Student: The target is a T6SS immunity protein Tdi1 domain-containing protein from Flavobacteriaceae, possibly a single domain of it: MNIVELINDSWGWKNIIAEEVLKINDFGNILFRSTEGFFYRICPEELYLEKVANDTQEFSILLENREFIEDWNMDNLVVLAKKKFGNLKEGECYCLKYPAVIGGEYNFDNLGKISLTGLISFSGDVSNQIKDVKDGEKVELKIINTP

The starting design is a 79-residue minibinder: MIRVRILLRLGGKEIDFSEEVDLSDPNLPEDMISALIESAEEQLGSELDEEDLEEIEEIVDAFMNMPEMLHDNIRITPV

Structure prediction before any mutation:
Amino acid sequence: MNIVELINDSWGWKNIIAEEVLKINDFGNILFRSTEGFFYRICPEELYLEKVANDTQEFSILLENREFIEDWNMDNLVVLAKKKFGNLKEGECYCLKYPAVIGGEYNFDNLGKISLTGLISFSGDVSNQIKDVKDGEKVELKIINTP
Amino acid sequence: MIRVRILLRLGGKEIDFSEEVDLSDPNLPEDMISALIESAEEQLGSELDEEDLEEIEEIVDAFMNMPEMLHDNIRITPV
Repeated sequence: MNIVELINDSWGWKNIIAEEVLKINDFGNILFRSTEGFFYRICPEELYLEKVANDTQEFSILLENREFIEDWNMDNLVVLAKKKFGNLKEGECYCLKYPAVIGGEYNFDNLGKISLTGLISFSGDVSNQIKDVKDGEKVELKIINTP
Repeated sequence: MIRVRILLRLGGKEIDFSEEVDLSDPNLPEDMISALIESAEEQLGSELDEEDLEEIEEIVDAFMNMPEMLHDNIRITPV
């Protein structure tokens, strides 16, 4: 499946249309350019899609920013994930078993592994479900095993 | 702590399980399986057969890595 199409299917509720994927990290974070020429980051573990640059020049500056790149690389978590699962195969990424927004911790026990396509779909749908939940509000995780 | 609610159909009956859980608890999978079985047997009034036990284990296994769950089966709402 085309990753751009999947982003638009799963995150289309943000009213942002992805045109080109530019970078993907080991935790399925994605940097993409929209049809309007803006640059965005999808962060599956924090369940957000947010603008990071308004044009190519700002984006180029962002990629040279040490603090951004350290946050993007997630080296400490990648080291732990490699220890737990080994190296990624094609199409795989590491993840949090429970996203941070719902109380998942950034630690060894909460590390998982999944397909990139699965993570994009999950994060887009769940982000849509909780888009109106305010910080500090308690949530219920409801699992429905079909009738 | 997060509140987890599982709705499933076993033996022709709807089972509604709800419990607050600690996502950092290393025993969570085993404790959740035991609690769900106990609740299901109480609601059904009988012991679960092997097929129902396997279904409960599969549901809890899927919950233990949320991104693997199909998003149609997950609802997250304010309490």

How does it sit?

Tutor: Every structure and binding effect we discuss is predicted by computation, not measured. Residues we number up to 79 are the binder's, and higher ones are the target's. The binder's first and third strands pair with the target's Lys138 to Asn145 stretch through backbone hydrogen bonds. Phe63 on its second helix, and Met66 and Pro67 in the following loop, cover a hydrophobic patch around target Tyr98, Phe122 and Leu141. Each step modifies the template, the best design so far.

Student: What happens with Leu23Phe, Phe63Tyr and Met66Ala?

Tutor: Predicted affinity decreases. All three original residues touch target Tyr98, and Met66 also reaches Phe122 and Leu141. Alanine may leave that patch underfilled, but the variant cannot be placed reliably, and no substitution is tested alone.

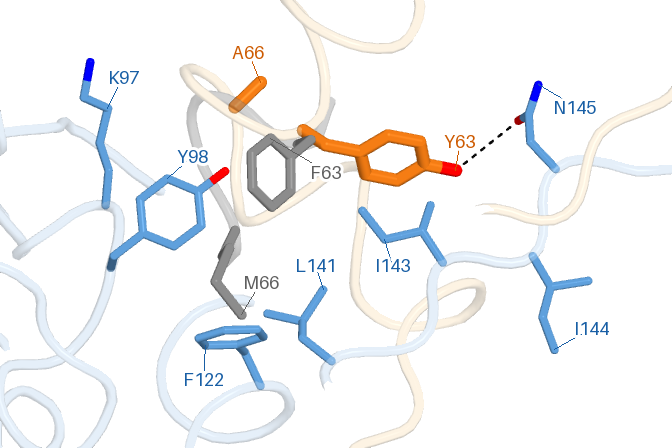
Phe63Tyr and Met66Ala near target Tyr98, Phe122 and Leu141, with old side chains gray, new ones orange and target residues blue. These views use one predicted model apiece and draw its polar contacts as dashes; a bond that most other predictions lack is treated as absent in the text.

Student: And Asn65Tyr, Asn73His and Ile74Asn?

Tutor: This step is expected to hurt. In the template, Asn65 grazes target Lys97 and Lys113, while the backbones of Asn73 and Ile74 bond to Ile144 and Gln129. The new arrangement is too uncertain to reveal a cause.

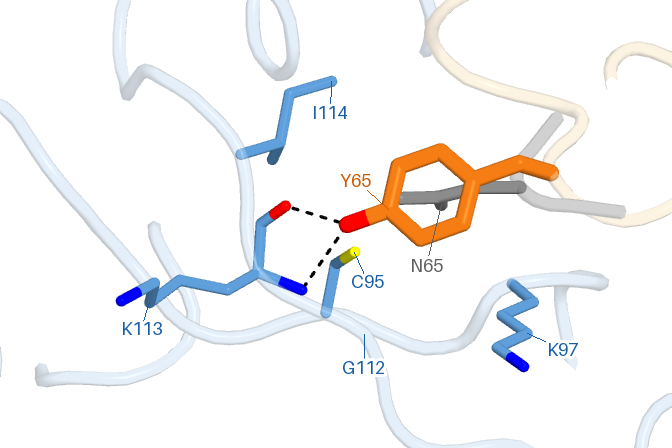
Asn65Tyr near target Cys95, Lys97 and Lys113.

Student: What about Ser24Lys with Thr77Leu?

Tutor: The predicted effect is negative. Loop residue Ser24 skims target Glu105, and Thr77 pairs with Glu140's backbone. Lysine near glutamate sounds attractive, but there is no dependable structure to show them meeting.

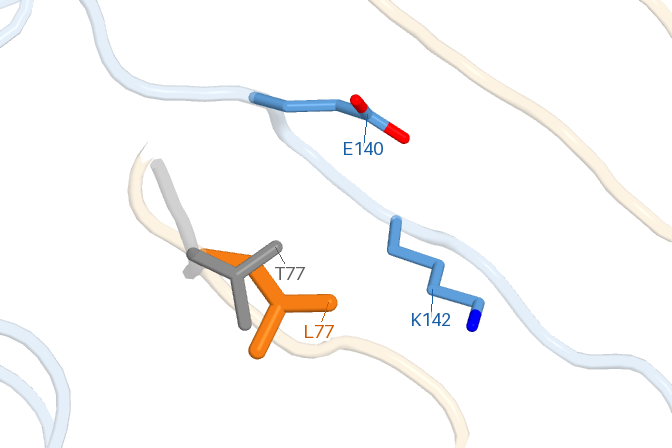
Thr77Leu beside target Glu140 and Lys142.

Student: Arg75Leu and Pro78Gln, on the third strand?

Tutor: They are predicted to destabilize the complex. Arg75 pairs with target Lys142's backbone, and Pro78 rests against Val133. Losing proline's rigidity might loosen the strand's end, though the variant's placement is unresolved.

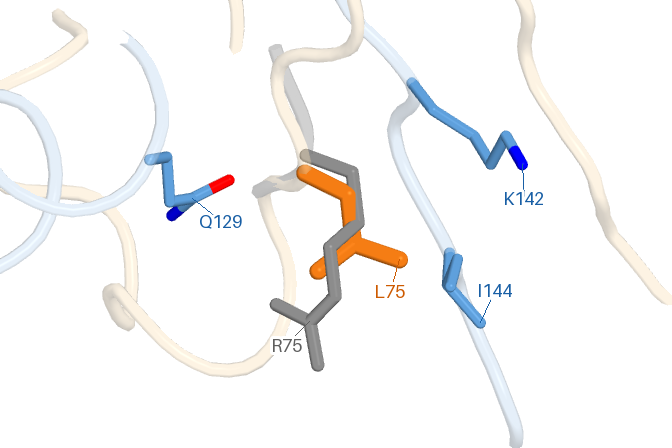
Arg75Leu with target Gln129, Lys142 and Ile144.

Student: How do Met66Leu and Thr77Ser fare?

Tutor: Predicted affinity increases, and this becomes the template. Leu66 keeps the backbone bond to target Lys97 and the packing against Tyr98, Phe122 and Leu141, while giving up Pro99 and Ile102. Ser77 preserves the pairing with Glu140. Leucine may fill the patch with less flexibility than methionine, but either substitution could be responsible.

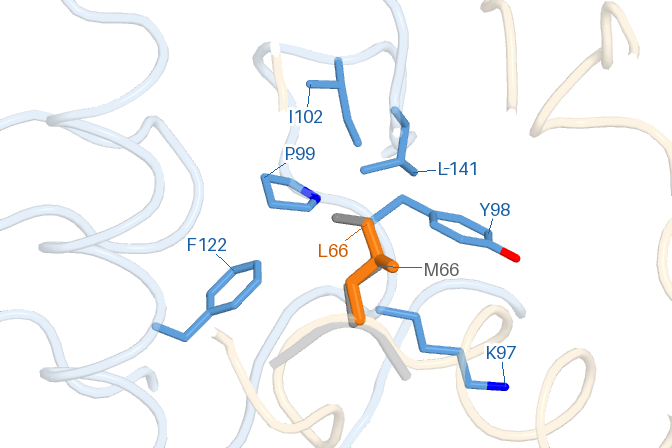
Met66Leu among target Tyr98, Phe122 and Leu141.

Student: What do Arg3Lys and Ile74Lys do?

Tutor: They are predicted to be severely damaging. In the template, Arg3 forms a salt bridge with target Glu140, and Ile74 lies against Phe122. No trustworthy arrangement emerges. Since position 3 keeps its charge, the likelier problem is a new charge beside that aromatic ring.

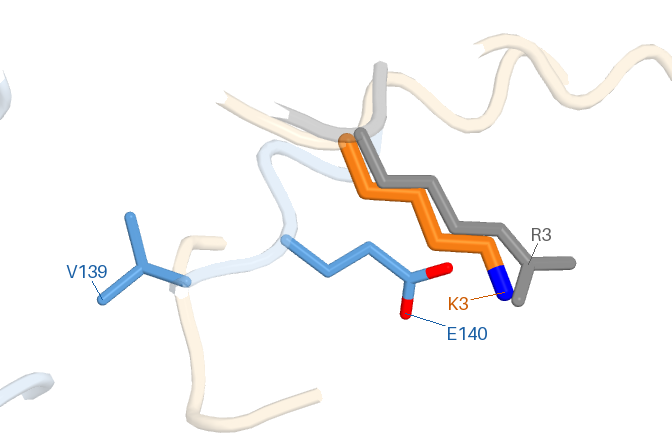
Arg3Lys beside target Val139 and Glu140.

Student: And Arg9Glu, Ser24Asn, Asp72Tyr and Arg75Gln together?

Tutor: The set is predicted to stabilize the complex and is carried forward. Asp72 has no lasting contact, whereas Tyr72 lies against target Ile143 and Asn145. Gln75 keeps Lys142 and adds Ile144, Glu9 settles against Pro147, and Asn24 stays peripheral. Wider coverage of the target strand plausibly helps, although binder Phe63 loses Tyr98.

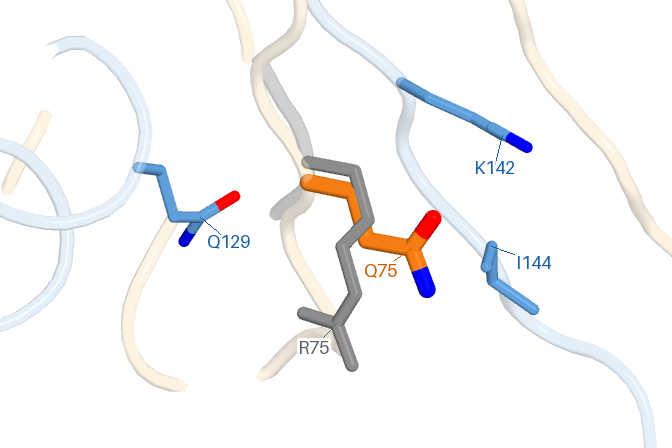
Arg75Gln near target Gln129, Lys142 and Ile144.

Student: What about Ile2Leu with Asn73Tyr?

Tutor: Predicted affinity decreases. Position 2 shifts from target Val139 to Leu141, and Tyr73 merely repeats asparagine's contacts with Ile144. Binder Leu66 and Pro67 lose some packing, but contacts form elsewhere, so the cause is unclear.

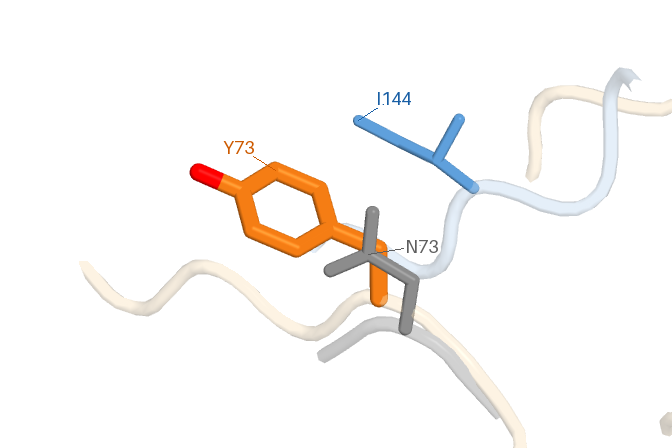
Asn73Tyr beside target Ile144.

Student: And Ile2Leu with Arg3Asn and Val79Ile?

Tutor: This combination is predicted to be advantageous and becomes the template. Leu2 again moves to target Leu141, Asn3 keeps the backbone bond to Leu141 but loses the Glu140 salt bridge, and Ile79 retains valine's contacts with Lys138 through Glu140. Binder Phe63 regains its backbone bond to Tyr98. The salt bridge appears dispensable, though no single substitution earns the credit.

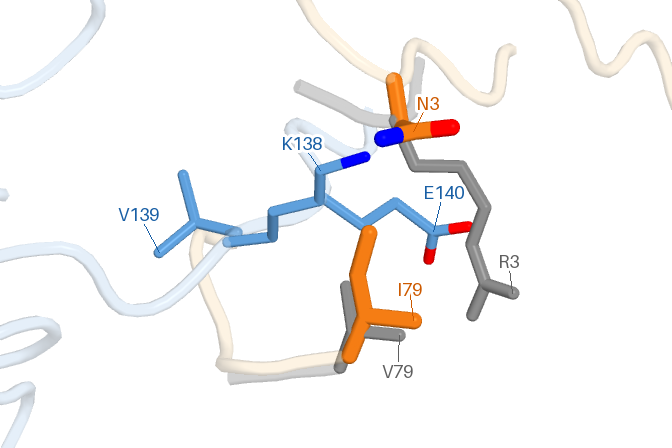
Val79Ile and Arg3Asn along target Lys138, Val139 and Glu140.

Student: What follows from Arg5Gln, Leu7Arg, Phe63Ser and Leu70Phe?

Tutor: Predicted affinity decreases sharply, and the binder's position becomes uncertain. In the template, Arg5 and Leu7 pair with the target strand, Phe63 covers Tyr98 and Leu141, and Leu70 meets Phe122. Glutamine removes a positive charge near target Lys142, but Arg7 could introduce another, and serine sacrifices an aromatic surface.

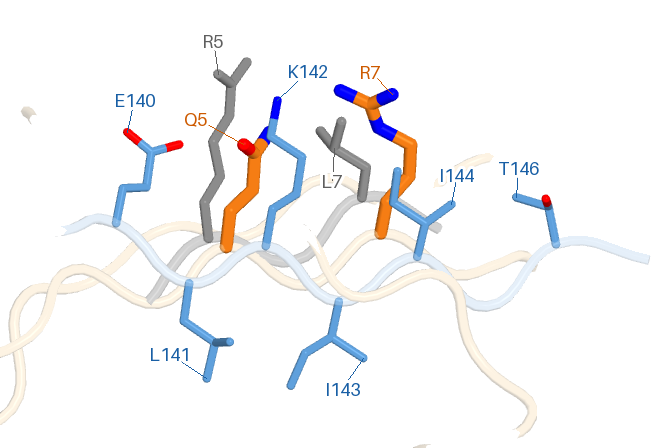
Arg5Gln and Leu7Arg near target Glu140, Lys142 and Ile144.

Student: Glu9Tyr and Ser77Thr?

Tutor: They are predicted to be tolerated, without real gain, so the template stays. Tyr9 keeps target Pro147, adding Thr146 and a backbone bond to Asn145, while binder Leu8 loses Asn145. Thr77 pairs just as serine does. Extra contacts need not improve a prediction.

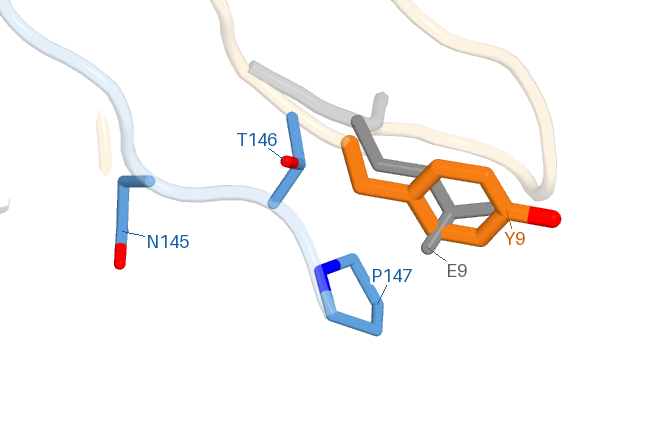
Glu9Tyr beside target Asn145, Thr146 and Pro147.

Student: How about Glu14Leu and Tyr72Phe?

Tutor: The pair is expected to hurt. Position 14, on the second strand, only brushes target Thr146 either way, and Phe72 retains Ile143 and Asn145. Tyrosine's hydroxyl may matter, but the contacts do not explain the decline.

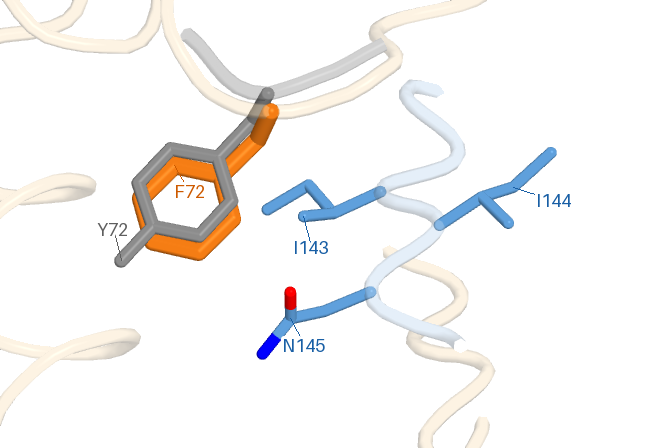
Tyr72Phe with target Ile143, Ile144 and Asn145.

Student: And Glu68Trp with Pro78Asn?

Tutor: The predicted effect is strongly negative. Trp68, like the glutamate, hardly reaches target Lys113, and Asn78 replaces packing against Glu137 with a hydrogen bond. Binder Asn65 loses its bond to Lys113 and Pro67 loses Leu119, suggesting that tryptophan's bulk disturbs the loop, though removing proline could also contribute.

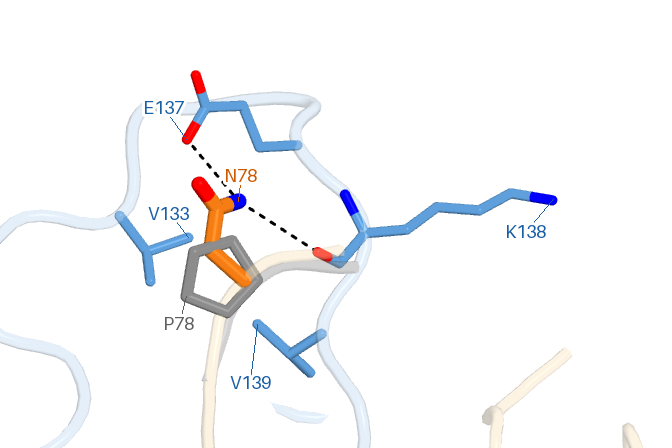
Pro78Asn near target Val133 and Glu137.

Student: What of Val4Ile, Glu68Tyr, Tyr72His and Ile79Glu?

Tutor: They are predicted to destabilize the complex greatly, leaving no credible placement. Val4 and Glu68 make only glancing contacts in the template, but Tyr72 covers target Ile143, and Ile79 lies along Lys138 through Glu140. More polar replacements may weaken that packing, and Glu79 could repel Glu140.

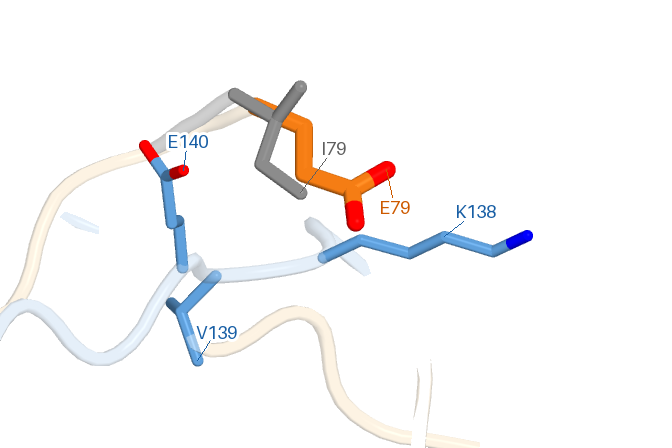
Ile79Glu beside target Lys138, Val139 and Glu140.

Student: What about Met64Gln and Glu68Gly?

Tutor: Predicted affinity increases greatly, and both enter the template. Met64, on the second helix, only skims target Tyr98, whereas Gln64 hydrogen-bonds to it. Gly68 remains marginal near Ile114, while binder Leu23 gains Ile102 and Phe63 gains Ile143. The new bond, glycine's freedom to bend the loop, or both may explain it.

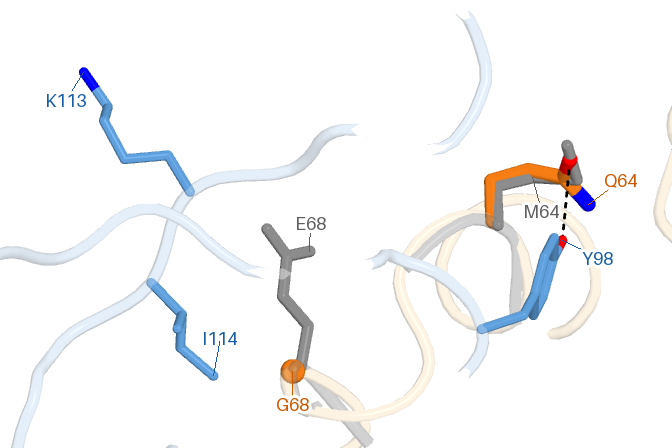
Met64Gln and Glu68Gly with target Tyr98, Lys113 and Ile114.

Student: Asn65Gly, Pro67Gln and Tyr72Asp?

Tutor: This step is expected to hurt badly. Gly65 loses the hydrogen bond to target Lys113, and Asp72 abandons Ile143 and Asn145. Gln67 bonds to Leu96's backbone and keeps Phe122, but gives up Lys97 and Leu119. Its new bond apparently cannot repay those losses.

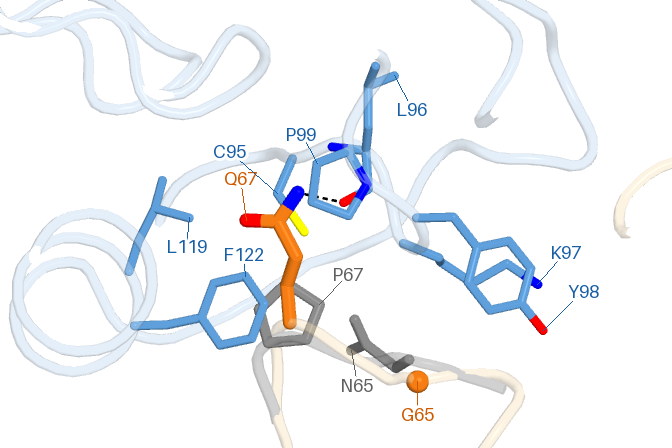
Pro67Gln and Asn65Gly near target Leu96, Lys97, Leu119 and Phe122.

Student: How do Asn3Arg and Glu14Leu compare?

Tutor: Predicted affinity is essentially unchanged, so the template stands. Arg3 restores the salt bridge with target Glu140, and position 14 has no persistent contact before or after. Again, that bridge seems to add little.

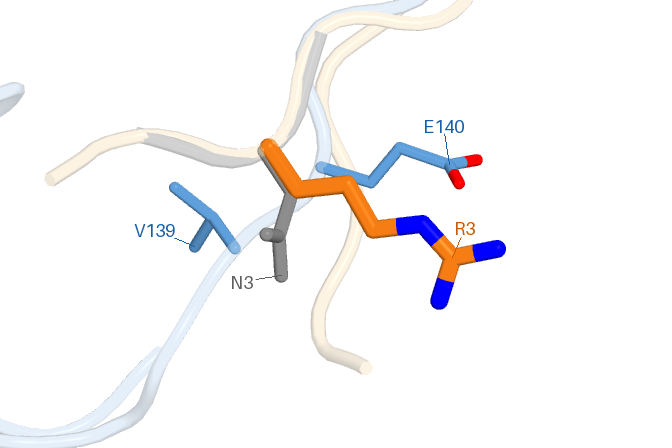
Asn3Arg beside target Val139 and Glu140.

Student: And Asn3Arg with Leu8Pro?

Tutor: That is predicted to be damaging. The salt bridge returns, but Pro8 loses leucine's faint touch on target Asn145, and binder Leu7 loses its backbone bond there. Since Arg3 appears tolerated in the previous step, the likely culprit is proline, which lacks an amide hydrogen and fits strands poorly.

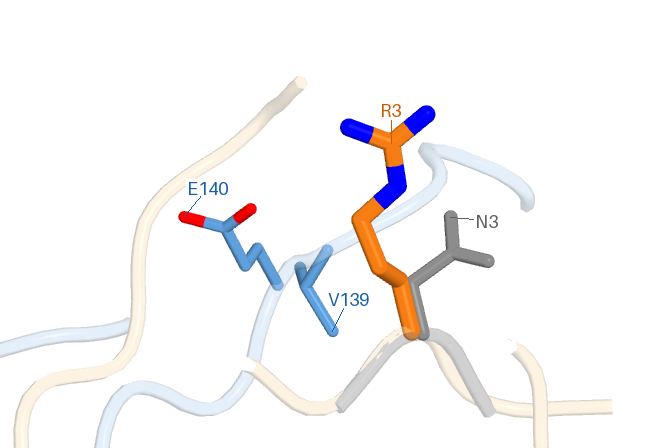
Asn3Arg with target Val139 and Glu140.

Student: What about Val4Asn, Asn24Leu, Phe63Trp and Ile79Tyr?

Tutor: Predicted affinity decreases steeply. Asn4 presses a polar group against target Leu141, Leu24 trades a hydrogen bond with Glu105 for contact with Tyr98, and Trp63 loses packing against Tyr98 and Leu141. Tyr79 adds Glu140, but binder Asn3 loses its backbone bond to Leu141. Both the strand pairing and the hydrophobic patch seem disturbed.

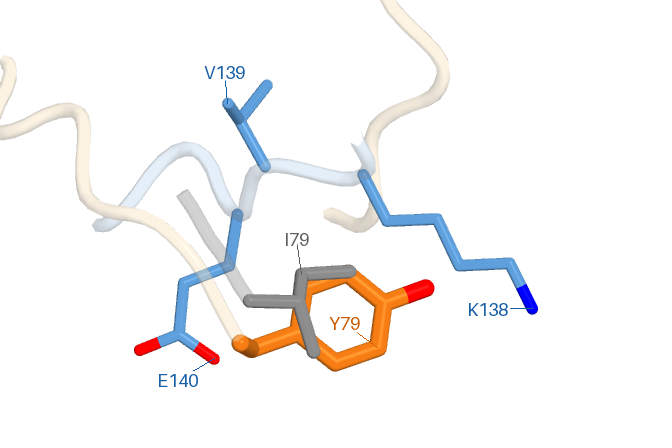
Ile79Tyr along target Lys138, Val139 and Glu140.

Student: Which design is best overall?

Tutor: The template that takes in Met64Gln and Glu68Gly, which also carries Ile2Leu, Arg3Asn, Arg9Glu, Ser24Asn, Met66Leu, Asp72Tyr, Arg75Gln, Thr77Ser and Val79Ile. Its interface is confidently modelled, and its predicted affinity is far above the starting design's: MLNVRILLELGGKEIDFSEEVDLNDPNLPEDMISALIESAEEQLGSELDEEDLEEIEEIVDAFQNLPGMLHYNIQISPI

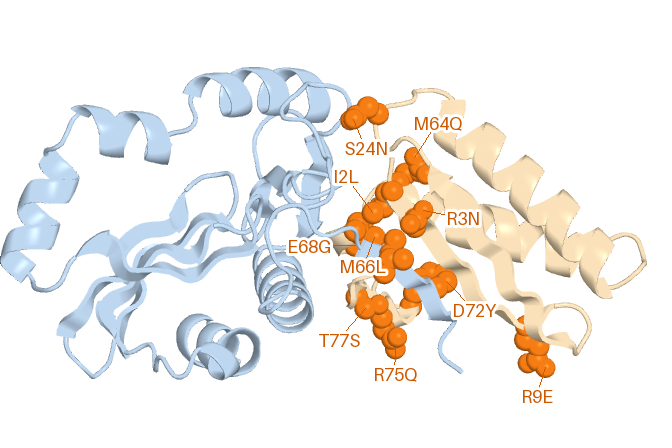
The final complex, with the target pale blue, the binder pale orange and side chains that differ from the start as orange spheres.

Student: So what does this target want from a binder?

Tutor: The predictions favor two strands pairing with target Lys138 to Asn145, through binder positions 3, 5 and 7 and positions 73, 75, 77 and 79. Along them, they favor aliphatic Leu7, Ile76 and Ile79, with tyrosine at 72. Over the target's Tyr98, Phe122 and Leu141 patch, they favor nonpolar Phe63, Leu66 and Pro67, accompanied by hydrogen-bonding amides at 24, 64 and 65 and glycine at 68. A salt bridge from position 3 looks optional.

Because the substitutions come in groups, these preferences are inferences. With that caution, the predictions argue against proline within the first strand, charges at 7, 74 or 79, bulky aromatics at 68, and replacing Phe63, Tyr72 or the prolines at 67 and 78.